Binder mutations at the interface with a bacterial MarR-type protein

The target is a bacterial HTH marR-type domain-containing protein.

Target sequence: MLNDIYKNEIINAWVEDNEPVDLIEKRYKNISNIVDGMYDFVLSFSYYYTVRRDYGTGKKYTMIEMHILTDIYDNENITVSALAKKWNRTSSAISQIVHRLIKWGLVYKEVNEADGKVFFLHTTEKAKKTVLSHKAYDNRDNVKTRKKLLETFTVDEMVAFDKILKAYTDILEKNNSKNKPL

Starting binder sequence: GPLTEDEQKEKARLVAVDFLENPTDEELAALDKALANAKIDGDTVIVAAEIKDDDTGKLVILYVLQTTDGRDYILAADKDDDVDPLDLVGLNN

Co-folded model of the target and the binder:
């Protein structure tokens, strides 16, 4: 079924401008069988990534808050601009997260006007325990999830998935650059 | 040249207001009190404002440190923590 969709709707397809309504609807329905799995993954991961969790510190954080904190811990003098690029977020969105991390005593911000308006992010000593707890939590969760998938799939299939995911991400990033709003 | 103490205080105020974004009247009053009580340690003005964390309802200390050469630092700590902000940012004399 999926092999037939690839053959008929991807490999052998010529998608013309102004196709008849019935053809548009048929193509859409058939191609949705491939793409809906990706949409479902993205929606489920987006929810997973916004849920607050206790990473062993007694306080709950979102995944993105902990990953940004961990990036600041692991990357001396990282900037908001670098974080925004990595996480595909606006600088404003990253700044709001950093603002919460500062209010929580996990991050401090250094600005030097003599060198231009460049600021650097640093973790506090308090943050070390939180970062290590987050790394340990992620290690357990990722190993558990990968082991569960390996009950059904081979290692070669998992490696192929990882490679395809990167290639797909690269395609989407190029498309996003072409279609950015003015 | 090097900033005067008054210039350091004014820059610290601007940094704090920018961090708070749309500060409430309570936050502005806390900042004004902190500026009046600011401490000097070497080339650094230390402003310590008590602000309310909207998420927890607890008081935190917002520190703004301003050096004479134009560097500024912003960090927070729980009110009950025994924190030396100069140590945390590597400015301890």
């Amino acid at each position: 079924m999926l092999n037939d969709i690839y053959k008929n709707e991807i490999i052998n397809a010529w998608v013309e401008d102004n196709e008849p309504v019935d053809l548009i609807e048929k193509r859409y329905k058939n191609i949705s069988n491939i793409v809906d799995g990706m949409y479902d993954f993205v929606l489920s991961f987006s929810y997973y990534y916004t849920v607050r969790r206790d990473y062993g510190t007694g306080k709950k954080y979102t995944m993105i808050e902990m990953h940004i904190l961990t990036d600041i811990y692991d990357n001396e003098n990282i900037t908001v601009s670098a974080l925004a690029k990595k996480w595909n977020r606006t600088s404003s969105a990253i700044s709001q997260i950093v603002h919460r991390l500062i209010k929580w005593g996990l991050v401090y911000k250094e600005v030097n006007e003599a060198d231009g308006k460049v600021f650097f992010l640093h973790t506090t000593e308090k943050a070390k325990k939180t970062v290590l707890s987050h790394k340990a939590y992620d290690n357990r969760d990722n190993v558990k999830t990968r082991k569960k998938l390996l009950e059904t799939f081979t290692v070669d299939e998992m490696v192929a998935f990882d490679k395809i995911l990167k290639a797909y991400t690269d395609i989407l990033e190029k498309n996003n650059s072409k279609n950015k709003p003015l | 040249g090097p900033l005067t103490e008054d210039e350091q205080k004014e820059k610290a105020r601007l940094v704090a207001v920018d961090f708070l974004e749309n500060p409430t009247d309570e936050e502005l009053a806390a900042l004004d009190k902190a500026l009046a009580n600011a401490k000097i340690d070497g080339d650094t003005v230390i402003v310590a404002a008590e602000i309310k964390d909207d998420d927890t309802g607890k008081l935190v200390i917002l520190y703004v440190l301003q050096t004479t050469d134009g560097r500024d630092y912003i960090l927070a700590a729980d009110k009950d923590d025994d924190v030396d902000p100069l140590d945390l940012v590597g400015l301890n004399n």

All structures and binding effects described here come from computation rather than measurement.

Round 1 makes the binder mutations Phe19Tyr and Ala76Tyr. Phe19, in helix 1, lies against target His99, Ile102 and Lys103, and Ala76, in strand 4, also touches Lys103. Computed binding goes down. No reliable bound structure emerges, so crowding against the target helix is only a possible cause.

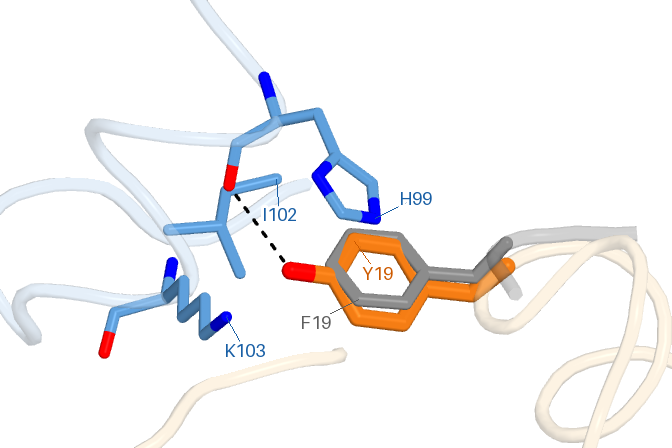
Phe19Tyr beside target His99, Ile102 and Lys103, with the old side chain gray, the new one orange and target residues blue. These views use one predicted model apiece and draw its polar contacts as dashes; the text follows the consensus of the predictions, so the two can differ.

Round 2 changes the same two helix-facing residues with Phe19Trp and Ala76Leu. The variant is predicted to bind more weakly. Its placement is uncertain, but both side chains again grow, suggesting limited room at one or both sites.

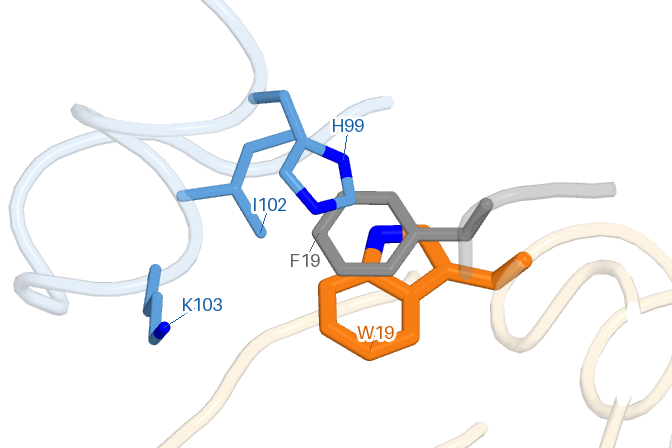
Phe19Trp beside target His99, Ile102 and Lys103.

Round 3 combines Val60Ile in strand 3 with Leu75Thr in strand 4. Val60 has no consistent contact, and Leu75 only grazes target Ile102, Val107 and Tyr108. The modelled interaction gets stronger, and both mutations are kept. Ile60 reaches target Lys103, while Thr75 hydrogen-bonds to the Val107 backbone and rests on Tyr108. Longer reach and a new polar bond may both help. Binder Asp53 and Asp81 also gain salt bridges to target Lys103 and Lys126, respectively, while binder Arg71 leaves target Asn112.

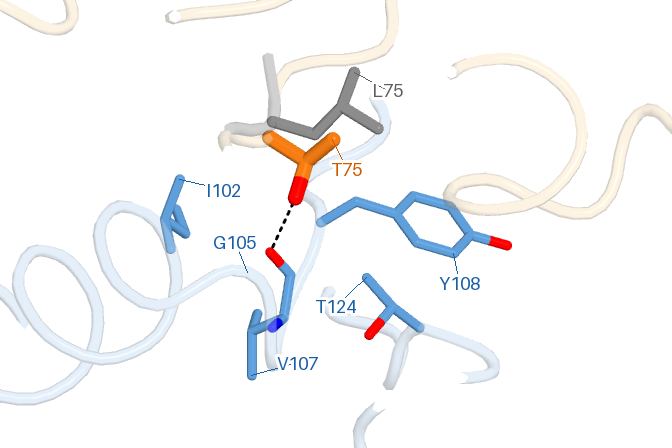
Leu75Thr among target Ile102, Val107 and Tyr108.

Round 4 pairs Phe19Tyr, on the target helix, with Arg71Leu in strand 4, where the arginine brushes target Glu110. The pair comes out behind the best design so far in the prediction. Tyr19 hydrogen-bonds to the backbone of target His99 and Lys103 but no longer packs against Lys103, and Leu71 makes little contact. The new bonds may not repay the cost of taking a hydroxyl out of water.

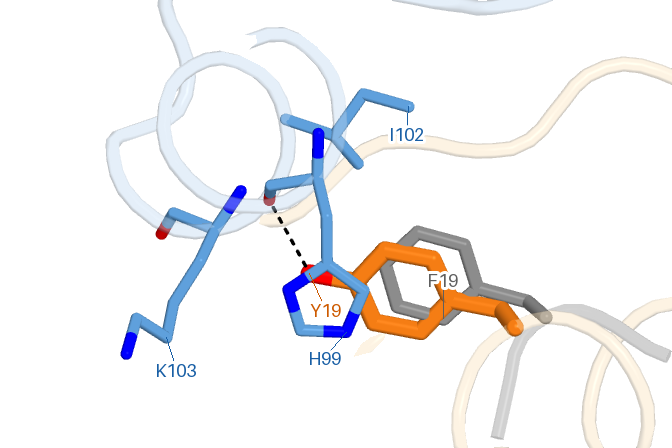
Phe19Tyr with target His99, Ile102 and Lys103.

Round 5 introduces Thr75Tyr and Ala76Tyr, at residues that hydrogen-bond to the target backbone at Val107 and Ile102, respectively. Computed binding goes down sharply. The complex cannot be modelled reliably, perhaps because two adjacent rings do not fit where the chains run so close.

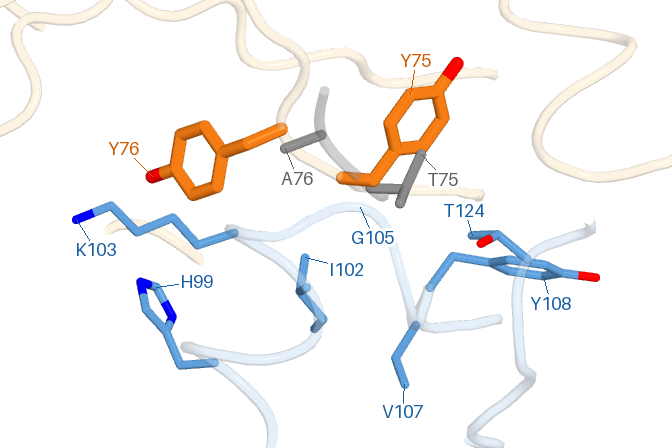
Thr75Tyr and Ala76Tyr near target Ile102, Lys103, Val107 and Tyr108.

Round 6 makes Asp55Phe and Thr75Ser. Asp55, in a loop, skims target Arg100, while Thr75 contacts target Val107 and Tyr108. The variant is predicted to bind more tightly and becomes the best design so far. Phe55 lies against target Arg52, Arg100 and Trp104, whose flat groups suit an aromatic ring. This plausibly outweighs the loss of the Thr75 hydrogen bond and the salt bridges from binder Asp53 and Asp81, although neither mutation is tested alone.

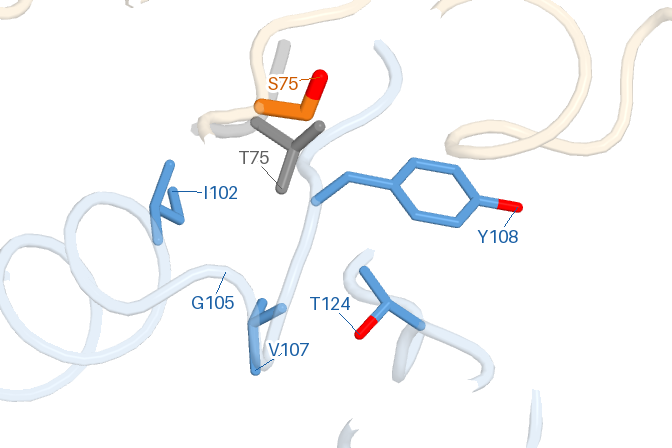
Thr75Ser among target Ile102, Val107 and Tyr108.

Round 7 tests Ile60Trp and Ser75Met. Ile60 rests on target Lys103, and Ser75 lightly touches target Ile102 and Tyr108. The change is computed to be strongly unfavorable. The new residues keep those contacts, but binder Phe19 loses target Lys103 and binder Phe55 loses both arginines, suggesting that the added bulk displaces neighboring packing.

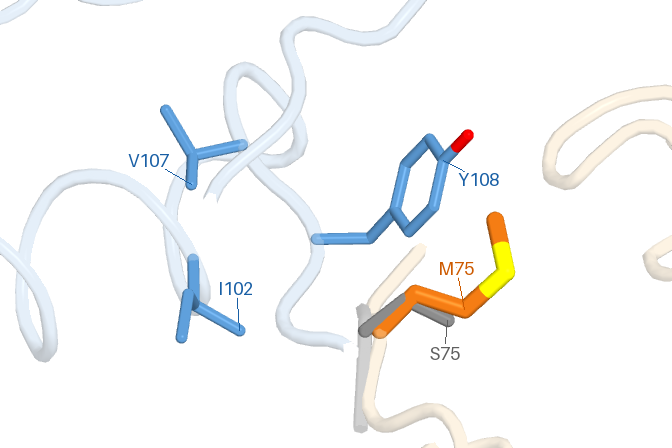
Ser75Met beside target Ile102, Val107 and Tyr108.

Round 8 brings Arg71Ile and Ala76Leu to positions touching target Asn112 and Lys103, respectively. The modelled interaction gets much weaker. There is no dependable structure to explain this, though a larger residue 76 is again involved.

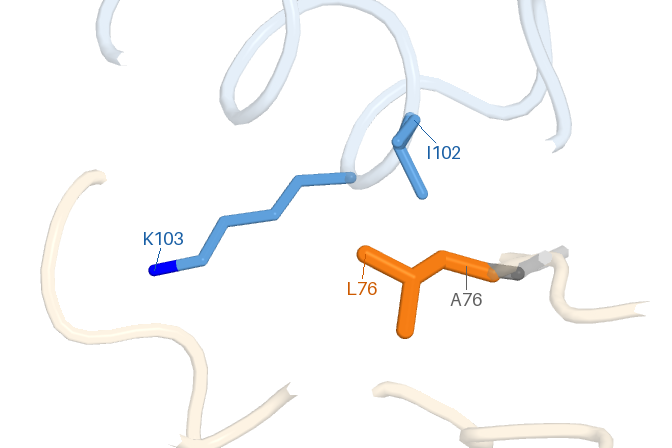
Ala76Leu beside target Ile102 and Lys103.

Round 9 combines Phe19Asp with Ile74Tyr. Phe19 covers the target helix, while Ile74, in strand 4, meets target Lys109 through packing and a backbone hydrogen bond. Computed binding goes down. Tyr74 keeps both interactions and adds target Ile102, but Asp19 touches only Lys109. Losing the ring on the helix probably costs more than is gained, even with a new salt bridge from binder Arg71 to target Glu110.

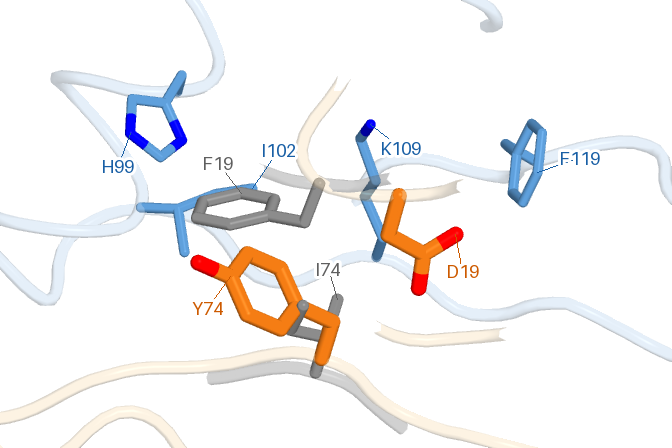
Phe19Asp and Ile74Tyr near target His99, Ile102, Lys109 and Phe119, with the old binder superimposed on the new pose.

Round 10 makes Phe55Gln and Ile60Gln, replacing the ring on target Arg52, Arg100 and Trp104 and the aliphatic group on target Lys103. The variant comes out far behind in the prediction. Gln55 holds no lasting contact, and Gln60 trades packing for a hydrogen bond to the Lys103 backbone. This surface appears to prefer nonpolar partners despite its charges.

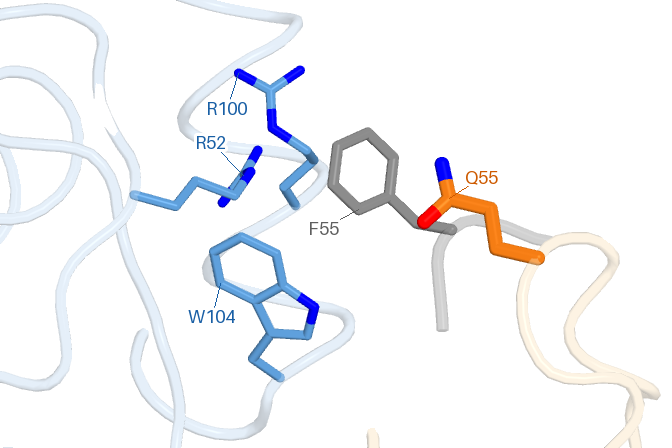
Phe55Gln with target Arg52, Arg100 and Trp104.

Round 11 introduces Ile60Glu and Asp81Glu. Ile60 lies on target Lys103, and the loop residue Asp81 just reaches target Lys126. The design is predicted to bind far more weakly. Its bound position is unresolved, but placing acids near lysines seems a poor substitute for packing.

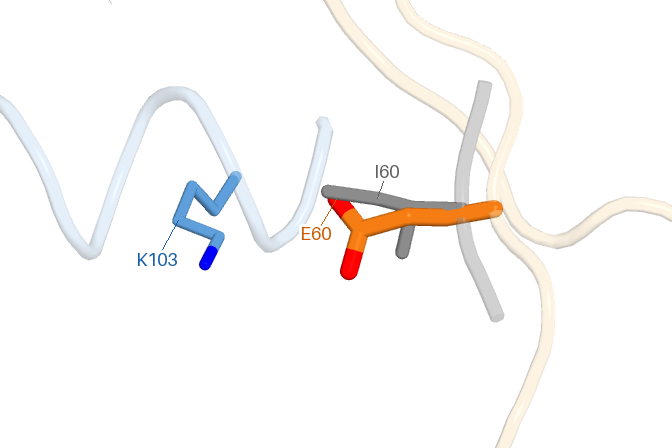
Ile60Glu beside target Lys103.

Round 12 alters strand 4 with Asp72Val and Tyr73Ile. Asp72 touches target Val111 and pairs with its backbone, while Tyr73 sits against target Tyr108 and Glu110. Computed binding is essentially unchanged, and neither mutation is kept. All these contacts persist, consistent with a strand pairing that accepts different side chains here.

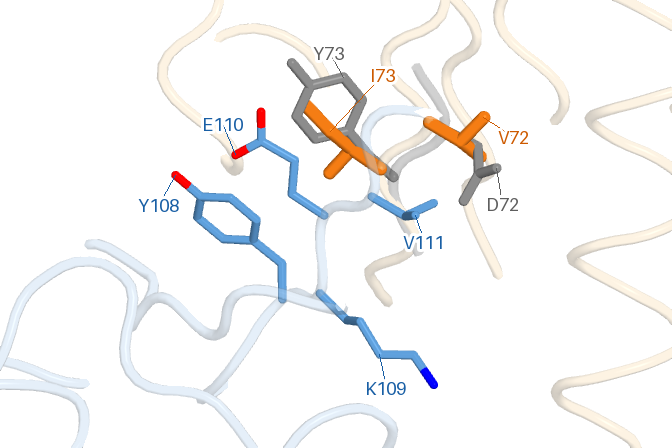
Asp72Val and Tyr73Ile along target Tyr108, Lys109, Glu110 and Val111.

Round 13 tests Asp72Pro and Val89Pro. Asp72 pairs with target Val111, and Val89, in helix 3, meets target Tyr108 through packing and a hydrogen bond from its own backbone. The pair is computed to be highly unfavorable. No clear binding mode emerges, but proline lacks an amide hydrogen and restricts the backbone, so it could disrupt either bond.

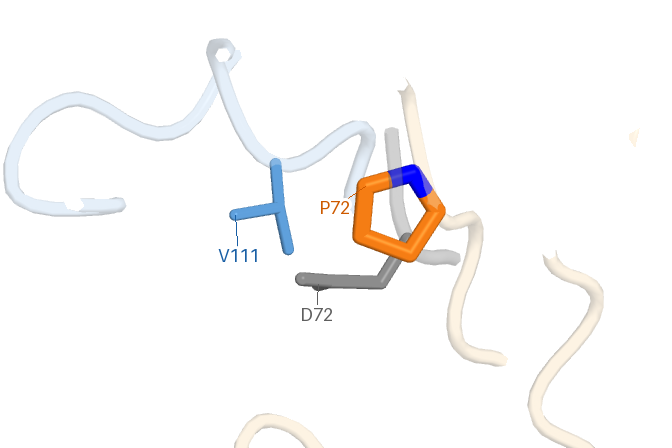
Asp72Pro opposite target Val111.

Round 14 makes Gly70Val and Val89Tyr. Gly70, in strand 4, grazes target Val111, Asn112 and Glu113, while Val89 rests on target Tyr108. The modelled interaction gets far weaker. Either larger side chain could crowd the interface, although the structure is too uncertain to tell.

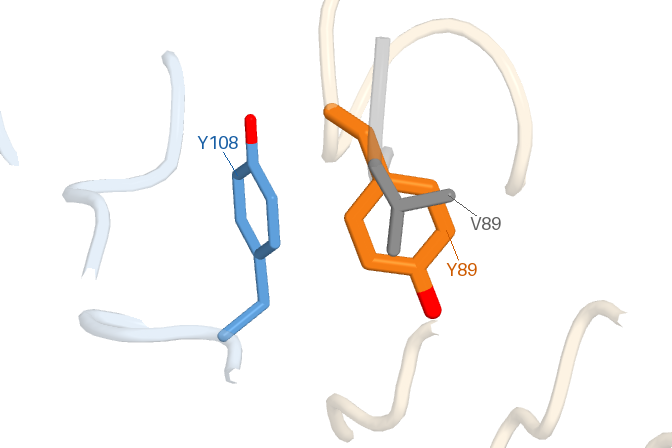
Val89Tyr beside target Tyr108.

Round 15 combines Val15Tyr with Asp72Ala. Val15, in helix 1, has no regular partner, and Asp72 pairs with target Val111. Computed binding goes up, and both mutations are carried forward. Tyr15 lies against target Val111 and Phe119 and hydrogen-bonds to Glu113, against which binder Lys11 now also packs. Ala72 retains the backbone bond. The tyrosine's added reach is a likely contributor, though the two effects are not separated.

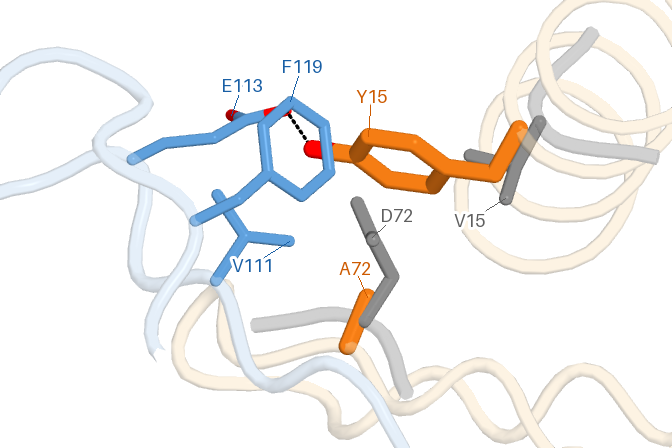
Val15Tyr and Asp72Ala with target Val111, Glu113 and Phe119.

Round 16 introduces Asp53Asn and Ala76Leu. In the best design so far, Asp53 in strand 2 again forms a salt bridge with target Lys103, and Ala76 touches target Ile102 and Lys103. The variant is predicted to bind much more weakly. Leu76 keeps its partners, but Asn53 disengages, binder Ile60 loses Lys103 and binder Phe55 loses both arginines. Lost charge, added bulk or both may unsettle this cluster.

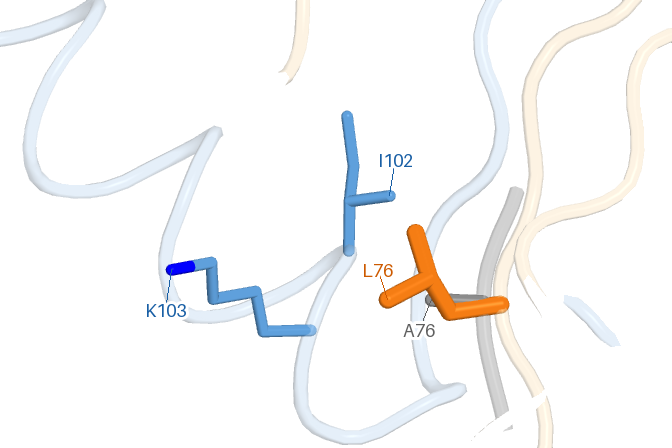
Ala76Leu with target Ile102 and Lys103.

Round 17 makes Ile60Leu and Asp81Tyr, at residues that respectively rest on target Lys103 and brush target Lys126. The variant comes out about level in the prediction and is not kept. Leu60 still covers Lys103, and Tyr81 finds no stable partner. Binder Phe55 loses both arginines and binder Ala76 loses Lys103, so the contacts do not fully explain the tie.

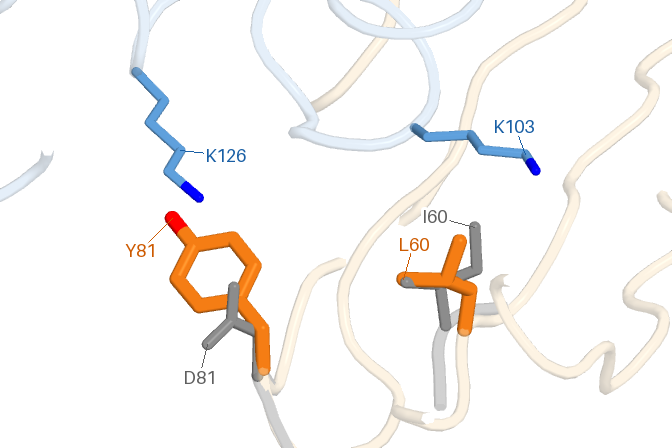
Ile60Leu and Asp81Tyr with target Lys103 and Lys126.

The best design overall is that of round 15, which carries Val15Tyr, Asp55Phe, Val60Ile, Asp72Ala and Leu75Ser. It comes out far ahead of the starting binder in the prediction, with a confidently modelled interface.

Final binder sequence: GPLTEDEQKEKARLYAVDFLENPTDEELAALDKALANAKIDGDTVIVAAEIKDDFTGKLIILYVLQTTDGRAYISAADKDDDVDPLDLVGLNN

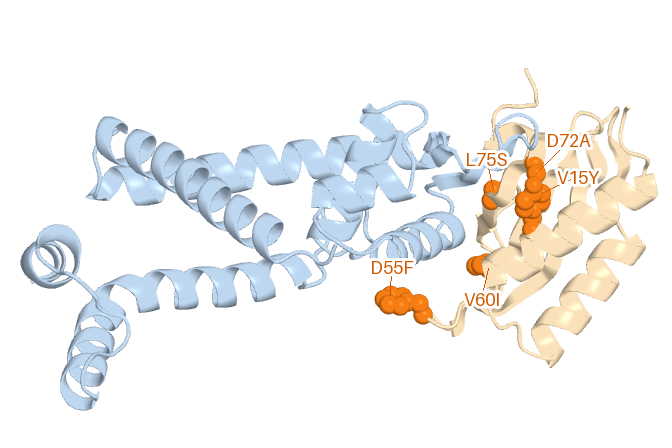
The final complex, with the target pale blue, the binder pale orange and side chains that differ from the start as orange spheres.

The predictions favor a binder whose strand 4 pairs through its backbone at positions 70, 72 and 74 with target Glu113, Val111 and Lys109, with some freedom of side chain at 72 and 73. Around this strand they favor three aromatic binder residues: Tyr15 on target Val111, Glu113 and Phe119; Phe19 on His99, Ile102 and Lys103; and Phe55 on Arg52, Arg100 and Trp104. Target Lys103 appears best served by isoleucine or leucine at binder position 60 and aspartate at 53, while binder Lys11 complements target Glu113 and binder Val89 covers target Tyr108.

Because mutations come in pairs, individual preferences remain inferences. Within that limit, the predictions favor keeping binder positions 70, 75 and 76 small, and avoiding polar replacements at 19, 55 and 60, large rings at 60 and 89, and proline where the backbone bonds to the target.